# Substitutions in a nanobody against an Enterocloster HPr-family phosphocarrier

The target was an HPr-family phosphocarrier from Enterocloster: MQVVSARVTEPVGFHARPAAVAVTQAGRFKCSVELRYKDRTADMKSIIQIMKMGIPWDAQIEICCAGEDEKEAAEVIGRTMREKGLIE

Starting nanobody, numbered sequentially: QVQLVESGGGLVQAGGSLRLSCAASGYTSSITSMGWFRQAPGKEREGVAAMDLISGILLYADSVKGRFTISRDKGKNTVYLQMDSLKPEDTATYYCAAKVYGPNGWYKNQWGQGTQVTVSS

Structure prediction before any mutation:
Amino acid sequence: MQVVSARVTEPVGFHARPAAVAVTQAGRFKCSVELRYKDRTADMKSIIQIMKMGIPWDAQIEICCAGEDEKEAAEVIGRTMREKGLIE
Amino acid sequence: QVQLVESGGGLVQAGGSLRLSCAASGYTSSITSMGWFRQAPGKEREGVAAMDLISGILLYADSVKGRFTISRDKGKNTVYLQMDSLKPEDTATYYCAAKVYGPNGWYKNQWGQGTQVTVSS
Repeated sequence: MQVVSARVTEPVGFHARPAAVAVTQAGRFKCSVELRYKDRTADMKSIIQIMKMGIPWDAQIEICCAGEDEKEAAEVIGRTMREKGLIE
Repeated sequence: QVQLVESGGGLVQAGGSLRLSCAASGYTSSITSMGWFRQAPGKEREGVAAMDLISGILLYADSVKGRFTISRDKGKNTVYLQMDSLKPEDTATYYCAAKVYGPNGWYKNQWGQGTQVTVSS
């Protein structure tokens, strides 16, 4: 299992557009991708689950990748979300 | 690279008003959003209001809608938080925050030192 620990840099949090970016990136990989915030978790491949988490600006989150392509998934998802200004 | 300085906090009676200011200095062209957070003793820090400096979109926490207004100086990176109809529940340390494009090519959150707001009943 590979884990990306990050802090949210998007003032609107993970609403429709930022959530769509996250879903698109997670969907590229075969492994499971789980988004964790406090005691809540969501399938990062499900836009509805991500939006229901209500993740705000400055939230501390974890992205957990588990499966055959977990290393590439963690690297690419983490890098892409930082480049798009969603996390730091 | 970017420094944020808050001012305008203080003690006020319930129902009163305060205006907070946050002046940004340094490499301010890297700032894309500015906003306000607050933290009361024993509670987690929470977002209060934010402004996207590029689009002008404003965001407010539900608990402050209709009472607080975020604004900015034209052409400057100074944002204000006008706080009206203050309640004892608004008592907190208020922090200015900015989303900045850092020298390493990544975005990050930048924080001020905070200013105390105390609302007495």

All structures and binding outcomes here came from computational predictions of the interface, not from measurements.

## Gly102→Leu and Trp106→Tyr

Gly102→Leu with Trp106→Tyr, both in CDR3, was predicted to be highly beneficial for binding relative to the starting design.

Position 102 made no lasting target contact with either residue. Trp106 had rested against the target's helical Arg79, Arg82 and Glu83, and tyrosine kept the last two. A smaller ring with a hydroxyl may suit this charged surface, although neither substitution was tested alone. The pair became the running best.

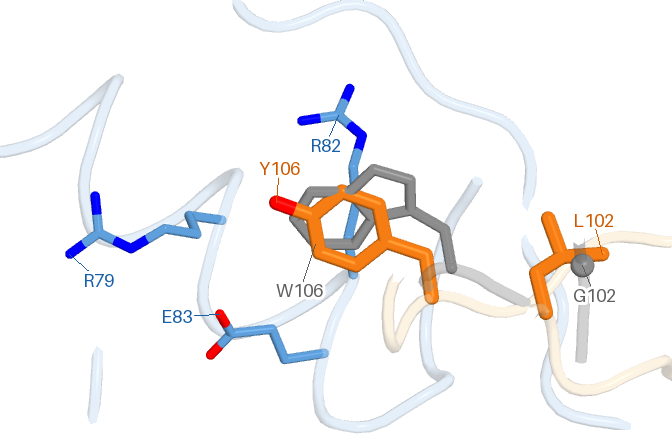
Trp106→Tyr and Gly102→Leu, with old side chains in gray, new ones in orange, and target Arg79, Arg82 and Glu83 in blue. Here and below, any dashes link polar atoms that lie close in one sampled model; the description keeps to bonds found in a majority of the models.

## Asn109→Thr

The Asn109→Thr form of the binder was predicted to grip the target more tightly.

In CDR3, threonine preserved asparagine's hydrogen bond and packing with target Trp57, along with its backbone hydrogen bond to target Glu88. It gave up contacts with target Val8 and Thr9, so the contacts alone did not explain the gain. Its branched side chain may have steadied the backbone. Thr109 was carried forward.

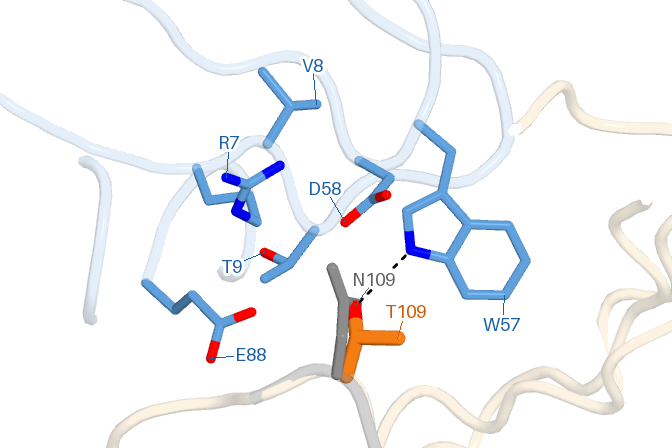
Asn109→Thr beside target Val8, Thr9, Trp57 and Glu88.

## Leu59→Thr, Ala97→Lys and Tyr106→Arg

With Leu59→Thr in CDR2 and Ala97→Lys and Tyr106→Arg in CDR3, binding was expected to be much poorer.

Lys97 and Arg106 formed salt bridges with target Glu88 and Glu83, respectively, but position 97 left target Trp57, and Thr59 traded target Val12 for Trp57. The binder shifted, breaking the salt bridges from framework Glu44 and Arg45 to target Lys38 and Asp58. The new charge pairs apparently did not repay those losses, and the variant was dropped.

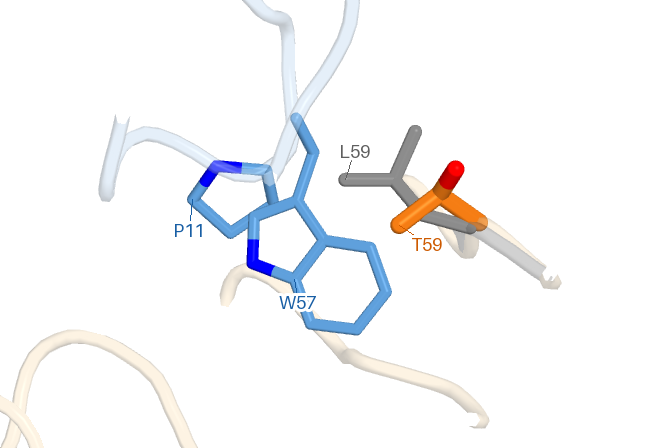
Leu59→Thr near target Pro11 and Trp57, with the old binder overlaid on the new pose.

## Leu59→Ile, Lys99→Ile and Gly105→Phe

The computed outcome of Leu59→Ile, Lys99→Ile and Gly105→Phe was a greatly destabilized complex.

The variant could not be placed reliably, leaving only the old contacts as clues. Lys99 in CDR3 had formed a salt bridge with target Glu10 and a hydrogen bond to the backbone of target Gly85, neither possible for an isoleucine side chain. Leu59 had touched target Pro11 and Val12, and Gly105 had grazed target Glu83, so those changes may also have mattered. None was kept.

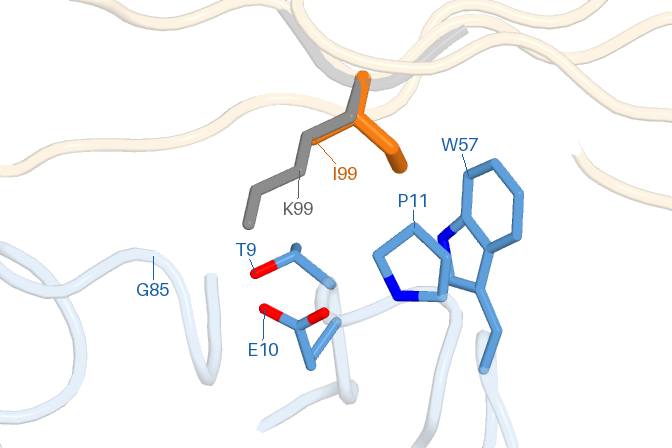
Lys99→Ile overlaid on the earlier pose, near target Thr9, Glu10 and Gly85.

## Thr109→Ile

Applied to this binder, Thr109→Ile was predicted to be severely detrimental to binding.

No dependable arrangement of the complex emerged. Isoleucine branches like threonine but replaces the hydroxyl with an ethyl group. Losing the hydrogen bond to target Trp57, adding bulk, or both could explain the result. Thr109 stayed.

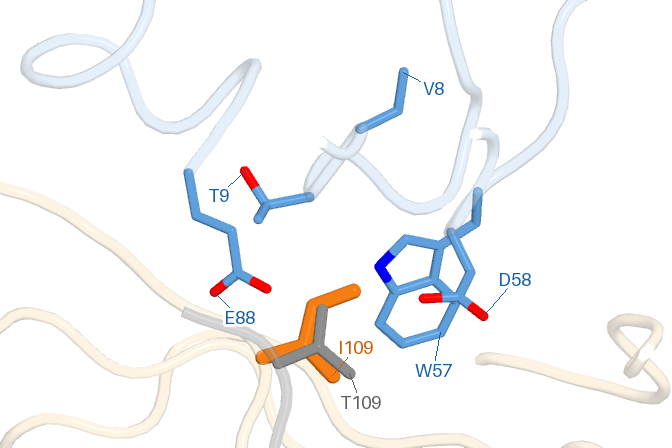
Thr109→Ile beside target Thr9, Trp57 and Glu88.

## Leu59→Thr, Lys99→Phe and Thr109→Ser

The variant with Leu59→Thr, Lys99→Phe and Thr109→Ser looked, as modelled, like a much worse binder than the running best.

Its position on the target was uncertain. Phenylalanine could not replace lysine's charge beside target Glu10. Serine kept a hydroxyl but offered less surface to target Trp57, and Thr59 offered less to target Pro11 and Val12. These possible costs could not be separated, and all three substitutions were discarded.

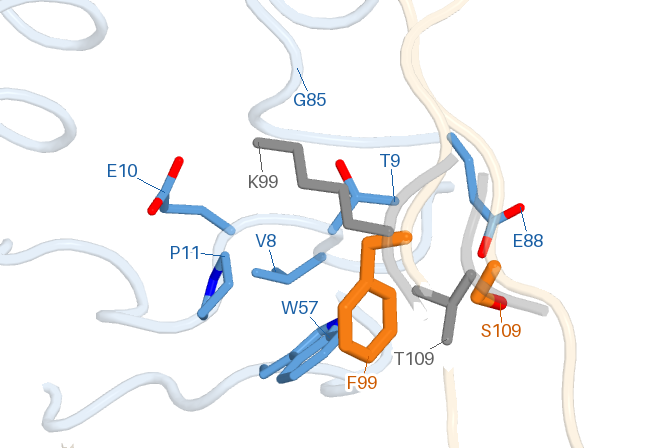
Lys99→Phe and Thr109→Ser overlaid on the earlier pose, near target Glu10, Trp57 and Gly85.

## Leu102→Val, Asn104→Gly and Thr109→Tyr

Relative to the running best, the CDR3 combination Leu102→Val, Asn104→Gly and Thr109→Tyr was predicted to be highly detrimental.

No clear binding mode was found. Leu102 and Asn104 had lacked persistent target contacts, which points to the large tyrosine fitting poorly where threonine had met target Trp57. An altered loop shape was also possible. The running best stood.

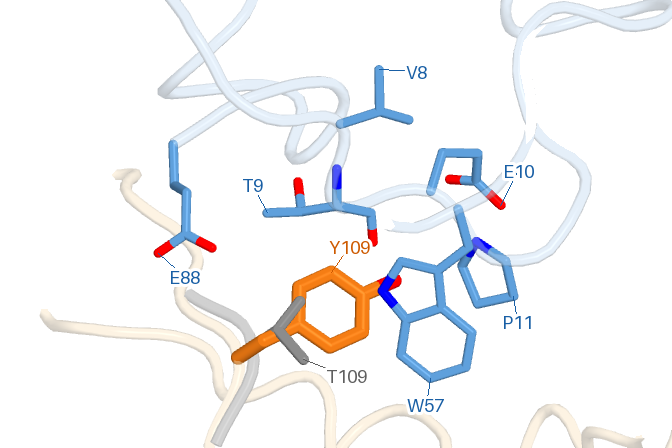
Thr109→Tyr overlaid on the earlier pose, near target Thr9, Trp57 and Glu88.

## Ala98→Gly and Tyr107→Arg

The form carrying Ala98→Gly and Tyr107→Arg in CDR3 was expected to hold the target far less tightly.

Ala98 had only brushed target Trp57, while Tyr107 had lain against target Lys84 and Gly85. The new contacts could not be trusted, but arginine may have been repelled by that lysine, and glycine may have loosened the loop. Neither was retained.

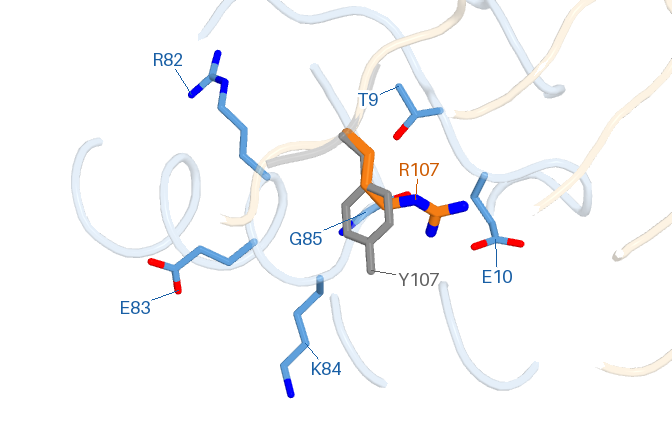
Tyr107→Arg overlaid on the earlier pose, near target Lys84 and Gly85.

## Gly105→Ala, Tyr106→Leu and Tyr107→Lys

When Gly105→Ala, Tyr106→Leu and Tyr107→Lys were made, predicted binding was much poorer.

The two tyrosines had covered the target from Arg82 to Gly85, at the end of a helix, with Gly105 at the margin. Removing both rings plausibly took away a broad packing surface, though there was no reliable complex to confirm it. The variant was set aside.

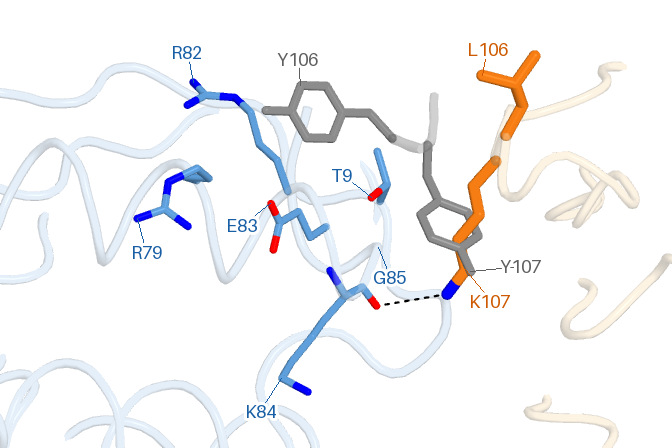
Tyr107→Lys and Tyr106→Leu beside target Arg82, Glu83, Lys84 and Gly85.

## Ser33→Ala, Leu59→Arg and Tyr101→Arg

The modelled outcome of Ser33→Ala, Leu59→Arg and Tyr101→Arg was a more stable complex.

In CDR1, Ala33 settled against target Pro11, which serine had only skimmed. Arg59 touched target Pro11 and Val12 more lightly than leucine had, while nearby binder residues Asp52 and Ile57 gained packing on them, at the price of bringing Asp52 near the like charge of target Glu10. Position 101 in CDR3 still made no sustained contact.

A nonpolar methyl may suit the proline ring better than a hydroxyl, but no single substitution could be credited. All three entered the running best.

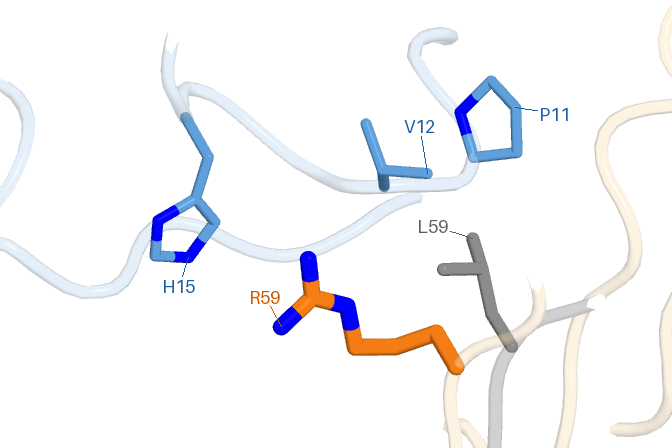
Leu59→Arg beside target Pro11, Val12 and His15.

## Gly35→Ser, Gly105→Phe and Tyr107→Arg

In this binder, Gly35→Ser, Gly105→Phe and Tyr107→Arg together were predicted to harm binding greatly.

The variant had no well-defined placement. Gly35 in CDR1 and Gly105 had sat just within reach of target Trp57 and Glu83, respectively, so larger residues may have crowded them. The Tyr107 ring that lay on target Gly85 was also removed again. Nothing was carried forward.

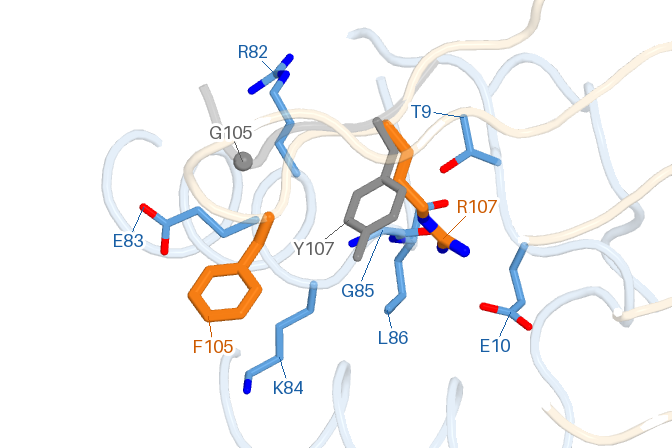
Tyr107→Arg and Gly105→Phe overlaid on the earlier pose, near target Glu83, Lys84 and Gly85.

## Ile57→Tyr

The Ile57→Tyr variant looked, in prediction, like neither a better nor a worse binder than the running best.

Both side chains at this CDR2 position leaned on target Val12, suggesting that either supplies enough nonpolar surface. Elsewhere, binder Lys99 lost its hydrogen bond to the backbone of target Thr9. With no clear gain, Ile57 stayed.

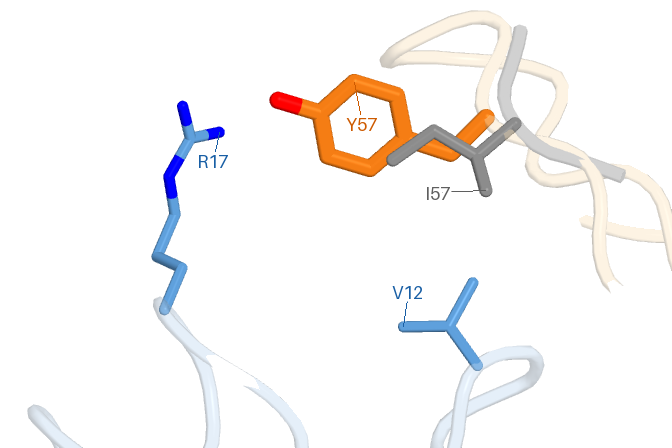
Ile57→Tyr beside target Val12 and Arg17.

## Ala97→Ser and Tyr106→Phe

Compared with the running best, Ala97→Ser with Tyr106→Phe was computed to be strongly detrimental to binding.

The contacts did not explain this: position 97 still met target Trp57, and position 106 still met target Arg82 and Glu83. Adding a hydroxyl beside the tryptophan or removing one beside the charged helix might have been costly. The pair was dropped.

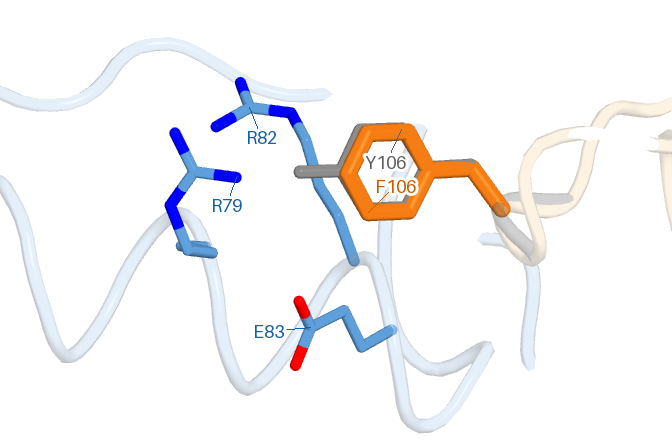
Tyr106→Phe beside target Arg79, Arg82 and Glu83.

## Met34→Leu, Lys99→Ile and Lys108→His

The form with Met34→Leu, Lys99→Ile and Lys108→His was predicted to grip the target much more weakly.

Ile99 touched only target Pro11, giving up lysine's salt bridge to Glu10 and hydrogen bonds to the Thr9 and Gly85 backbones. Positions 34 in CDR1 and 108 in CDR3 lost only glancing contacts, making position 99 the likeliest cause. The running best was unchanged.

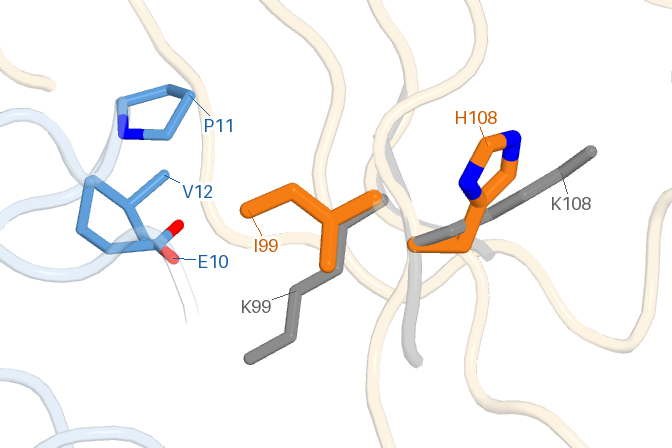
Lys99→Ile and Lys108→His with target Glu10, Pro11 and Val12, the old binder overlaid on the new pose.

## Lys99→His

With Lys99→His alone, binding was expected to be far poorer.

Histidine kept the hydrogen bonds to the backbones of target Thr9 and Gly85 but lost the salt bridge to Glu10. Binder Asp52 and Ile57 also left target Pro11 and Val12. Because histidine is shorter and mostly uncharged at neutral pH, the result suggested that lysine's reach and charge mattered beyond hydrogen bonding. Lys99 was retained.

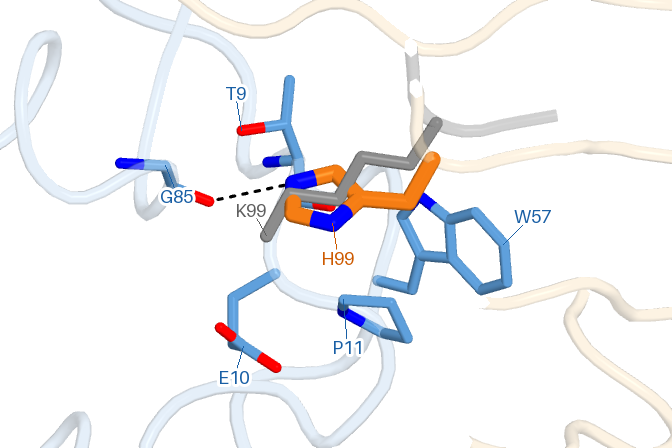
Lys99→His beside target Thr9, Glu10, Pro11 and Gly85.

## Ala97→Met and Gly105→Lys

The predicted outcome of Ala97→Met with Gly105→Lys was a far less stable complex.

The binding geometry was unresolved. Methionine may have overfilled alanine's space against target Trp57, or lysine may have disturbed the loop near target Glu83 despite its complementary charge. Neither was kept.

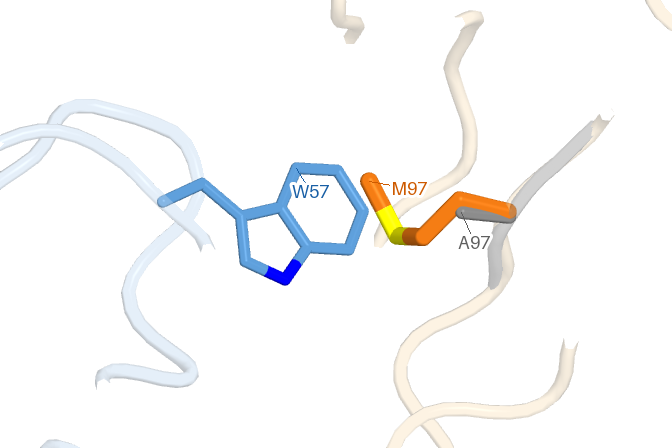
Ala97→Met overlaid on the earlier pose, near target Trp57.

## The resulting design

The overall best carried Ser33→Ala, Leu59→Arg, Tyr101→Arg, Gly102→Leu, Trp106→Tyr and Asn109→Thr. It was predicted to bind far better than the starting nanobody, with a confidently modelled interface.

Final sequence: QVQLVESGGGLVQAGGSLRLSCAASGYTSSITAMGWFRQAPGKEREGVAAMDLISGILRYADSVKGRFTISRDKGKNTVYLQMDSLKPEDTATYYCAAKVRLPNGYYKTQWGQGTQVTVSS

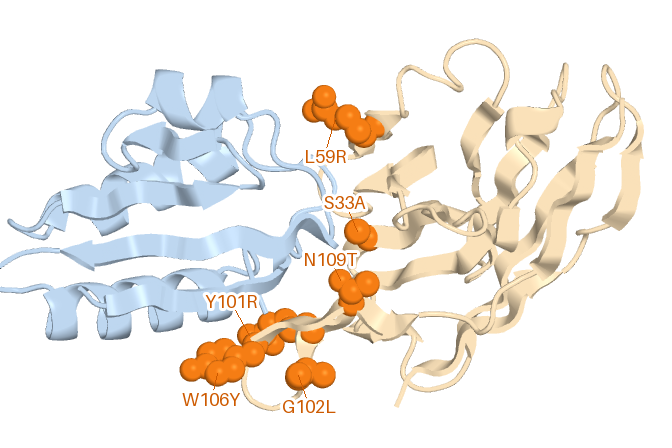
The final complex, with the target pale blue, the binder pale orange and the substituted side chains as orange spheres.

## What this target wants from a binder

The clearest predicted preferences lay in CDR3. Position 99 favored lysine, long and positive enough to reach target Glu10 and the Thr9 and Gly85 backbones. Position 109 favored threonine, compact and able to hydrogen-bond to target Trp57. Evidence from combined substitutions also favored tyrosines at 106 and 107 along target Arg82 to Gly85, and alanines at 97 and 33 against target Trp57 and Pro11, respectively.

Binder position 57 accepted isoleucine or tyrosine on target Val12. Framework Phe37, Arg45 and Trp111 gathered around target Asp58, but were never varied.

The predictions argued against removing the charge at 99 or placing a bulky or nonpolar residue at 109. Less directly, they disfavored enlarging Ala97 or Gly105 and replacing either tyrosine at 106 or 107.